The target was the ribosomal protein eL8/eL30/eS12/Gadd45 domain-containing protein from Bacillota.

Target sequence: MQKLLNMLGLCARAGRLTTGEKACLDKIRSGGAYVALLDGASAKNAVKSITDACTYHEVPLIRTPEYALGDAIGKPGRMACVVTDEGFAKSIIKIYQSI

Starting minibinder sequence: SNLPEDMKEKARKSIERLRKAVESNDFDEALDIVGKFKVGVIGKVGAYDPDVSKKYRNLMADVREKIKEDPESAKEAFNEMIKYIEELLASN

Backbone model:
Amino acid sequence: MQKLLNMLGLCARAGRLTTGEKACLDKIRSGGAYVALLDGASAKNAVKSITDACTYHEVPLIRTPEYALGDAIGKPGRMACVVTDEGFAKSIIKIYQSI
Amino acid sequence: SNLPEDMKEKARKSIERLRKAVESNDFDEALDIVGKFKVGVIGKVGAYDPDVSKKYRNLMADVREKIKEDPESAKEAFNEMIKYIEELLASN
Repeated sequence: MQKLLNMLGLCARAGRLTTGEKACLDKIRSGGAYVALLDGASAKNAVKSITDACTYHEVPLIRTPEYALGDAIGKPGRMACVVTDEGFAKSIIKIYQSI
Repeated sequence: SNLPEDMKEKARKSIERLRKAVESNDFDEALDIVGKFKVGVIGKVGAYDPDVSKKYRNLMADVREKIKEDPESAKEAFNEMIKYIEELLASN
């Protein structure tokens, strides 16, 4: 998990990450998201909205440990993000699949 | 939660590939297939039901352990994973 969170931080610094629930939904719906991440502490309504959008638009979905997402991307308290770069997304998914 | 029928159909095709990999002791391919379910069907159902994510994580840990022991134990562990995935598809 720590390797995944470190990669997510690199992705954020490279400007290849969108955060905020509304912005994430817009990216998922438009085809601009290659993977979505939800913090384990995300509220039920946000979980439902993001998960339903990922299901419909065939976007891979990853859950992080509680309160780990915002710290990893340098935006404490953020509960959702999407990766907008295919290369970063493939690396993150590969790490997650091996855990 | 309700899964789209096309997602369930893709999952059934992946289960068939998984069965074939398990039957031929291709455990690298089997691990790749079950790993992809984590961001697919399991990931989607598990977002609503943490017990699904927890159960799948335990099944993943068991297959990784059994691969190190012997092929017959590994096949049994993968078959339990297949059974669980099929149950989730039937109820979602």

All structures and binding outcomes described here were computed, and none was measured.

The first mutant carried K38W, in the binder's second helix. Lys38 lay against the target's Tyr96 and hydrogen-bonded to the backbone of Tyr96 and Ile99. The mutant's predicted affinity was far lower than that of the starting design, which remained the parent. Trp38 could not be placed reliably, but a rigid indole probably could not reproduce the reach of lysine's charged amino group.

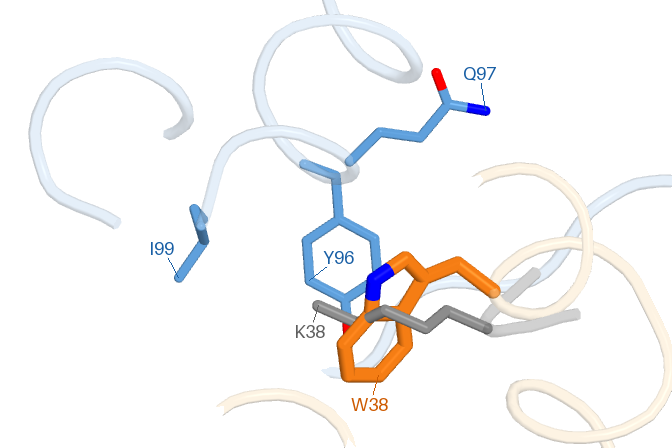
K38W beside target Tyr96, Gln97 and Ile99, with the old side chain gray, the new one orange and target residues blue. Here and below, any dashes link polar atoms that lie close in one sampled model; a bond that most other predictions lack is treated as absent in the text.

V39S altered the neighboring valine, which nestled against target Pro60, Ile93 and Tyr96. This replacement sharply decreased the binder's computed affinity. No dependable bound structure emerged, though a small, polar serine would be expected to cover that hydrophobic patch poorly.

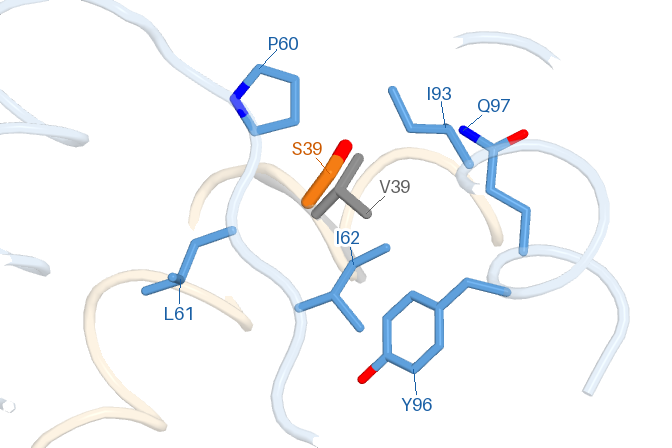
V39S laid onto the parent's pose, near target Pro60, Ile93 and Tyr96.

K38P returned to the lysine that bonded to the target backbone at Tyr96 and Ile99. Versus the parent, it was predicted to bind far worse, and its position on the target was uncertain. Proline cannot donate those hydrogen bonds and may also have distorted the second helix.

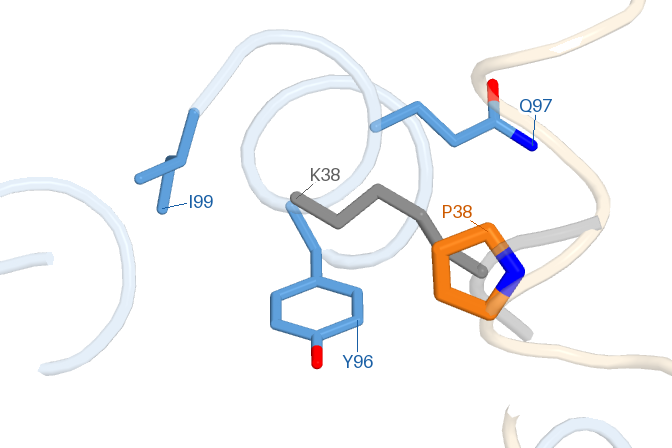
K38P laid onto the parent's pose, near target Tyr96, Gln97 and Ile99.

P4A+D6F changed a loop proline that rested on target Thr55 and a first-helix aspartate that sat near the like-charged target Glu58. The mutant was expected to bind less strongly than the parent. Its contacts were too uncertain to explain the result, and neither replacement could be blamed alone.

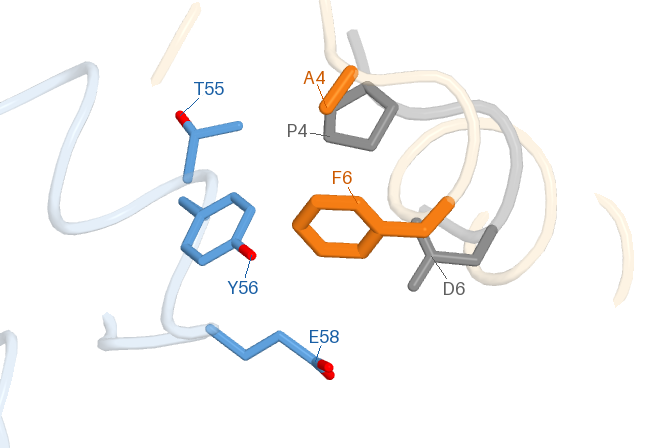
P4A+D6F beside target Thr55, Tyr56 and Glu58.

D6R+K44L changed the same aspartate together with Lys44 in the second helix, which touched target Cys54 and Leu61 and hydrogen-bonded to the backbone of Val59. In comparison to the parent, this binder showed a gain in predicted affinity, and it became the new parent. Arg6 formed a salt bridge with target Glu58 and a hydrogen bond to the backbone of Tyr56. Leu44 gave up the Val59 bond but lay against Cys54, Thr55 and Leu61. Turning repulsion into attraction plausibly helped, as might the broader packing, but the two contributions were not separated.

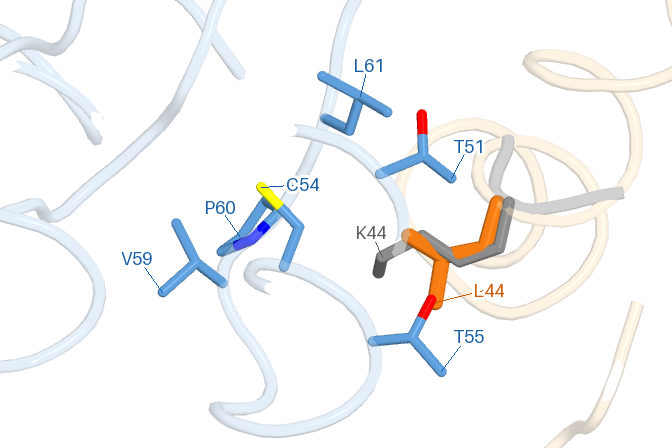
K44L among target Cys54, Thr55, Val59 and Leu61.

L44Y then replaced the new leucine on target Cys54, Thr55 and Leu61. Grafting it onto the parent greatly improved the modelled grip, so Tyr44 was carried forward with Arg6. The tyrosine kept the leucine's partners, added packing against Val59 and restored the hydrogen bond to that residue's backbone. Elsewhere, the backbone of binder Gly35 gained a hydrogen bond to target Gln97, and binder Val39 bonded backbone to backbone with target Leu61. Tyrosine seemed to suit this site by combining a broad nonpolar face with a donor at its tip.

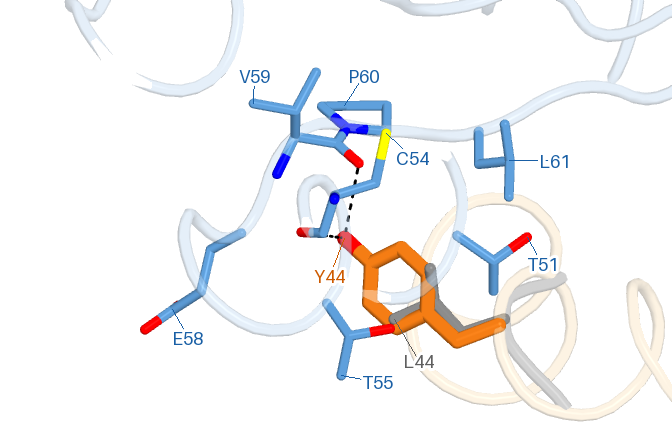
L44Y among target Cys54, Thr55, Val59 and Leu61.

Y44R put arginine in place of the ring that covered target Cys54, Thr55, Val59 and Leu61. Its computed affinity appeared far lower than the parent's. Arg44 still bonded to the Val59 backbone but packed only against Cys54, and the first helix lost contacts, including the salt bridge from binder Lys10 to target Glu58. The hydrogen bond was apparently insufficient without the ring's packing.

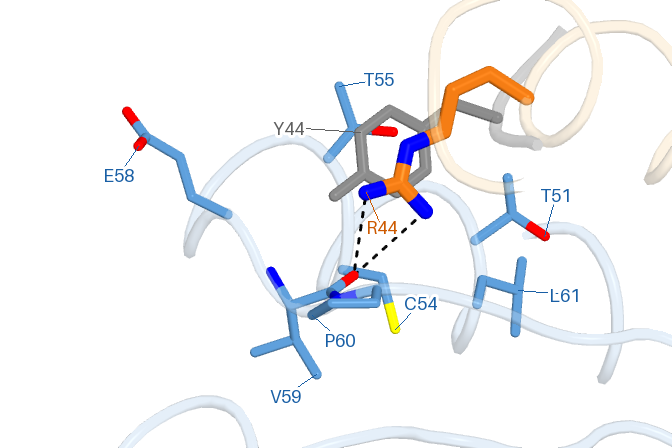
Y44R with target Cys54, Thr55, Glu58, Val59 and Leu61.

Y44N exchanged the same tyrosine, with its packing and its bond to target Val59, for a short amide. The change greatly decreased the binder's predicted affinity. Asn44 made only a hydrogen bond to target Thr55, and the Lys10 salt bridge again disappeared. Asparagine was probably too small and polar to cover the patch.

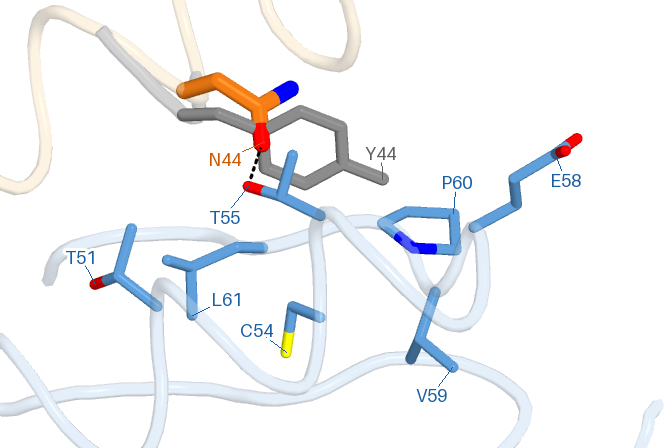
Y44N with target Cys54, Thr55, Val59 and Leu61.

Y44M set a flexible, nonpolar side chain where the ring had met that patch. Versus the parent, it bound far worse in the prediction. Met44 reached target Cys54 and Thr55 but neither Val59 nor Leu61, and the backbone bonds of binder Gly35 and Val39 were lost. This suggested that hydrophobicity needed a matching shape.

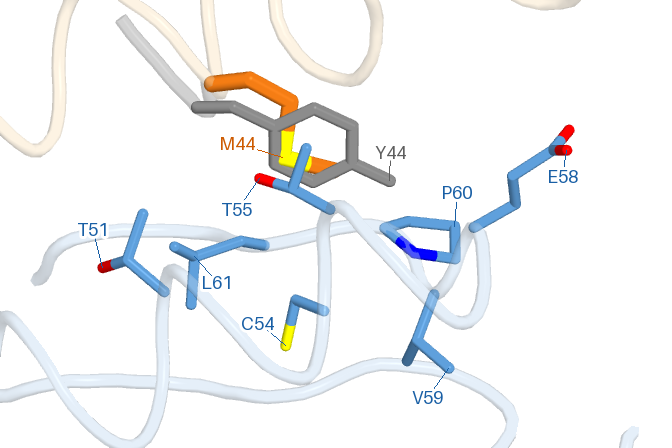
Y44M near target Cys54, Thr55, Val59 and Leu61.

Y44F removed only the hydroxyl through which Tyr44 bonded to target Val59. The mutant was predicted to bind less strongly, though the drop was smaller than with arginine, asparagine or methionine, and the parent kept its tyrosine. Phe44 preserved the ring's packing but lacked the hydrogen bond, and the backbone bonds of binder Gly35 and Val39 were also absent. The series implied that the ring supplied much of the benefit and the hydroxyl added to it, perhaps by helping to seat the helix.

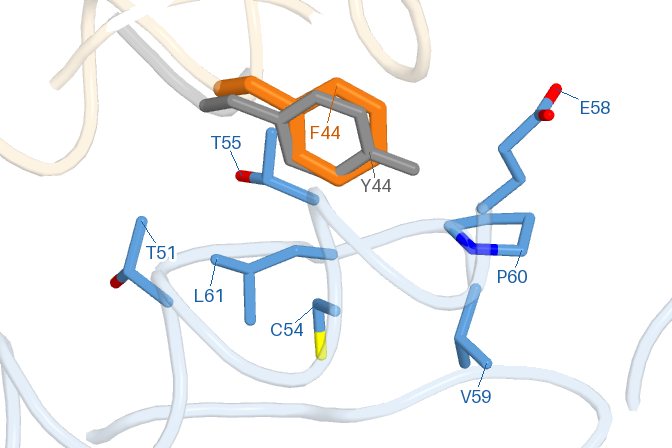
Y44F beside target Cys54, Thr55, Val59 and Leu61.

V39I+R64V spanned the second and third helices. Val39 now contacted target Pro60, Ile62, Ile93 and Tyr96, while Arg64 bonded to the backbone of target Gln97 and leaned on Ser98. In comparison to the parent, the mutant showed a large loss of computed affinity, with no trustworthy bound arrangement. Isoleucine may have crowded a snug site, or Val64 may have been too short to reach the target, but the pair left this unresolved.

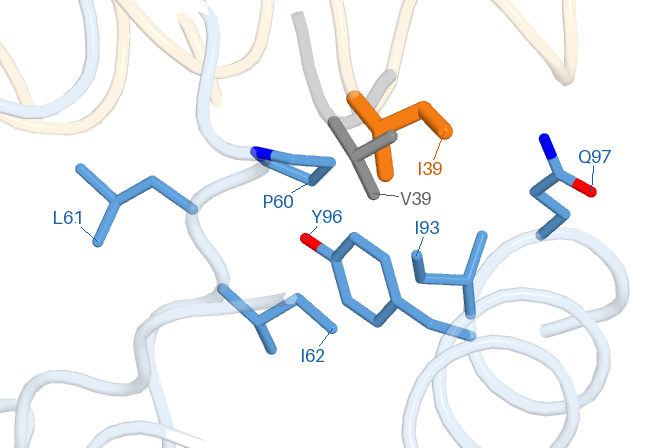
V39I among target Pro60, Ile62, Ile93 and Tyr96.

K38F+V39H replaced both the lysine that held the target backbone at Tyr96 and Ile99 and the valine on the adjoining hydrophobic patch. Grafting the pair onto the parent severely loosened its predicted grip. The new contacts could not be established, but the result agreed with the earlier single replacements: phenylalanine has no side-chain donor, and histidine is larger and more polar than valine.

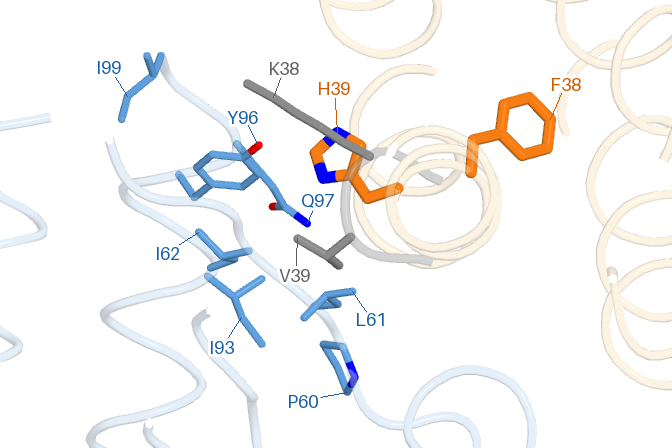
K38F+V39H laid onto the parent's pose, near target Pro60, Ile93, Tyr96 and Ile99.

R6K+R64E altered two arginines, Arg6 at target Tyr56 and Glu58, and Arg64 at target Gln97 and Ser98. The mutant's modelled affinity seemed far lower than the parent's. Neither new side chain kept a stable contact with the target. Lys6 retained the charge but perhaps lacked arginine's reach, while Glu64 could not donate a side-chain hydrogen bond to a backbone carbonyl. Either or both could have caused the loss.

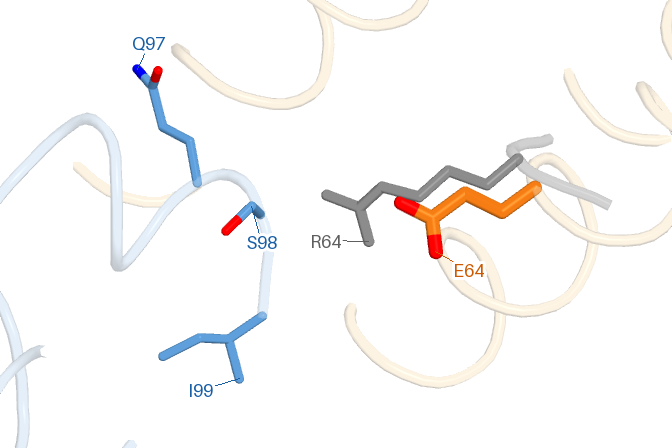
R64E beside target Gln97, Ser98 and Ile99.

G40R added a side chain at a second-helix glycine that had no lasting contact with the target. The replacement increased the binder's predicted affinity and was carried into the parent. Arg40 hydrogen-bonded to the backbone of target Glu58 and lay against Pro60, with no contacts lost elsewhere. The gain likely came from a long side chain reaching the target from an unused position. Despite the opposite charges, no salt bridge from Arg40 to Glu58 appeared.

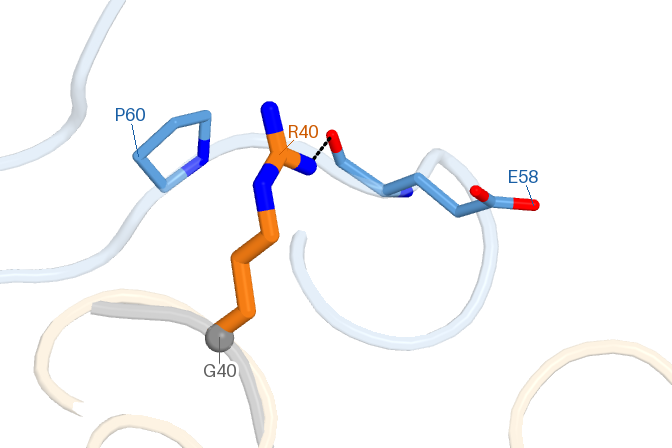
G40R beside target Glu58 and Pro60.

N2D changed an asparagine in the binder's opening loop that only grazed target Thr55. Versus the parent, it was predicted to bind about equally well, and it was not kept. Asp2 brushed Thr55 just as lightly, so the position was probably too peripheral for the charge to matter.

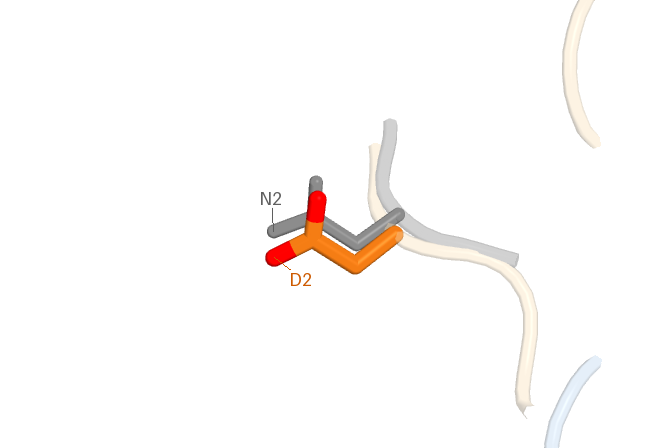
N2D, with no target residue near enough to be drawn.

P4Y+Y48T replaced the loop proline on target Thr55 and the second-helix tyrosine that lay along target Lys48 and Thr51 and hydrogen-bonded to Asp52. This mutant was expected to bind less strongly than the parent. Tyr4 found no consistent partner, and Thr48 merely skimmed target Val47 and Arg63. Binder Leu3 gained packing against target Asp52, Thr55 and Tyr56, apparently too little to compensate. Each replacement's share of the loss remained unknown.

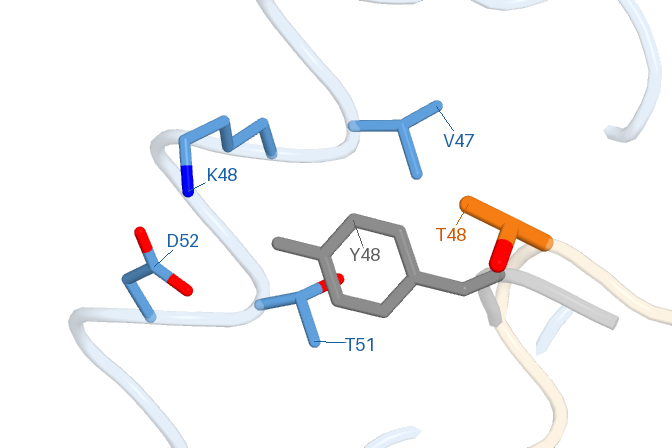
Y48T near target Val47, Lys48, Thr51 and Asp52.

The best design overall carried D6R+G40R+K44Y. It had a confidently modelled interface and was predicted to bind far better than the start.

Final sequence: SNLPERMKEKARKSIERLRKAVESNDFDEALDIVGKFKVRVIGYVGAYDPDVSKKYRNLMADVREKIKEDPESAKEAFNEMIKYIEELLASN

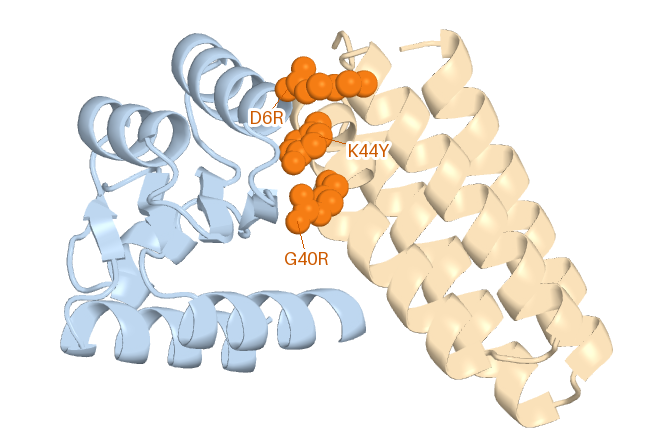
The whole final complex, with the target pale blue, the binder pale orange and the side chains of D6R+G40R+K44Y as orange spheres.

The predictions favored a binder anchored by its second helix. Position 44 did best with tyrosine, whose ring covered target Cys54, Thr55, Val59 and Leu61 while its hydroxyl bonded to the backbone. Position 39 suited a compact, nonpolar valine against target Pro60, Ile62, Ile93 and Tyr96. Around these, the favored side chains were long, positive donors that reached the target's backbone: Lys38 and Arg64 along the stretch from Tyr96 to Ile99, Arg40 at Glu58, and Arg6 at Tyr56. Arg6 also joined binder Lys10 in pairing with the charge of Glu58.

The predictions argued against losing the ring or hydroxyl at position 44, a polar residue at 39, and an aromatic residue or proline at 38. They also favored keeping binder Pro4, Arg6, Tyr48 and Arg64, although the evidence at those positions came only from paired replacements.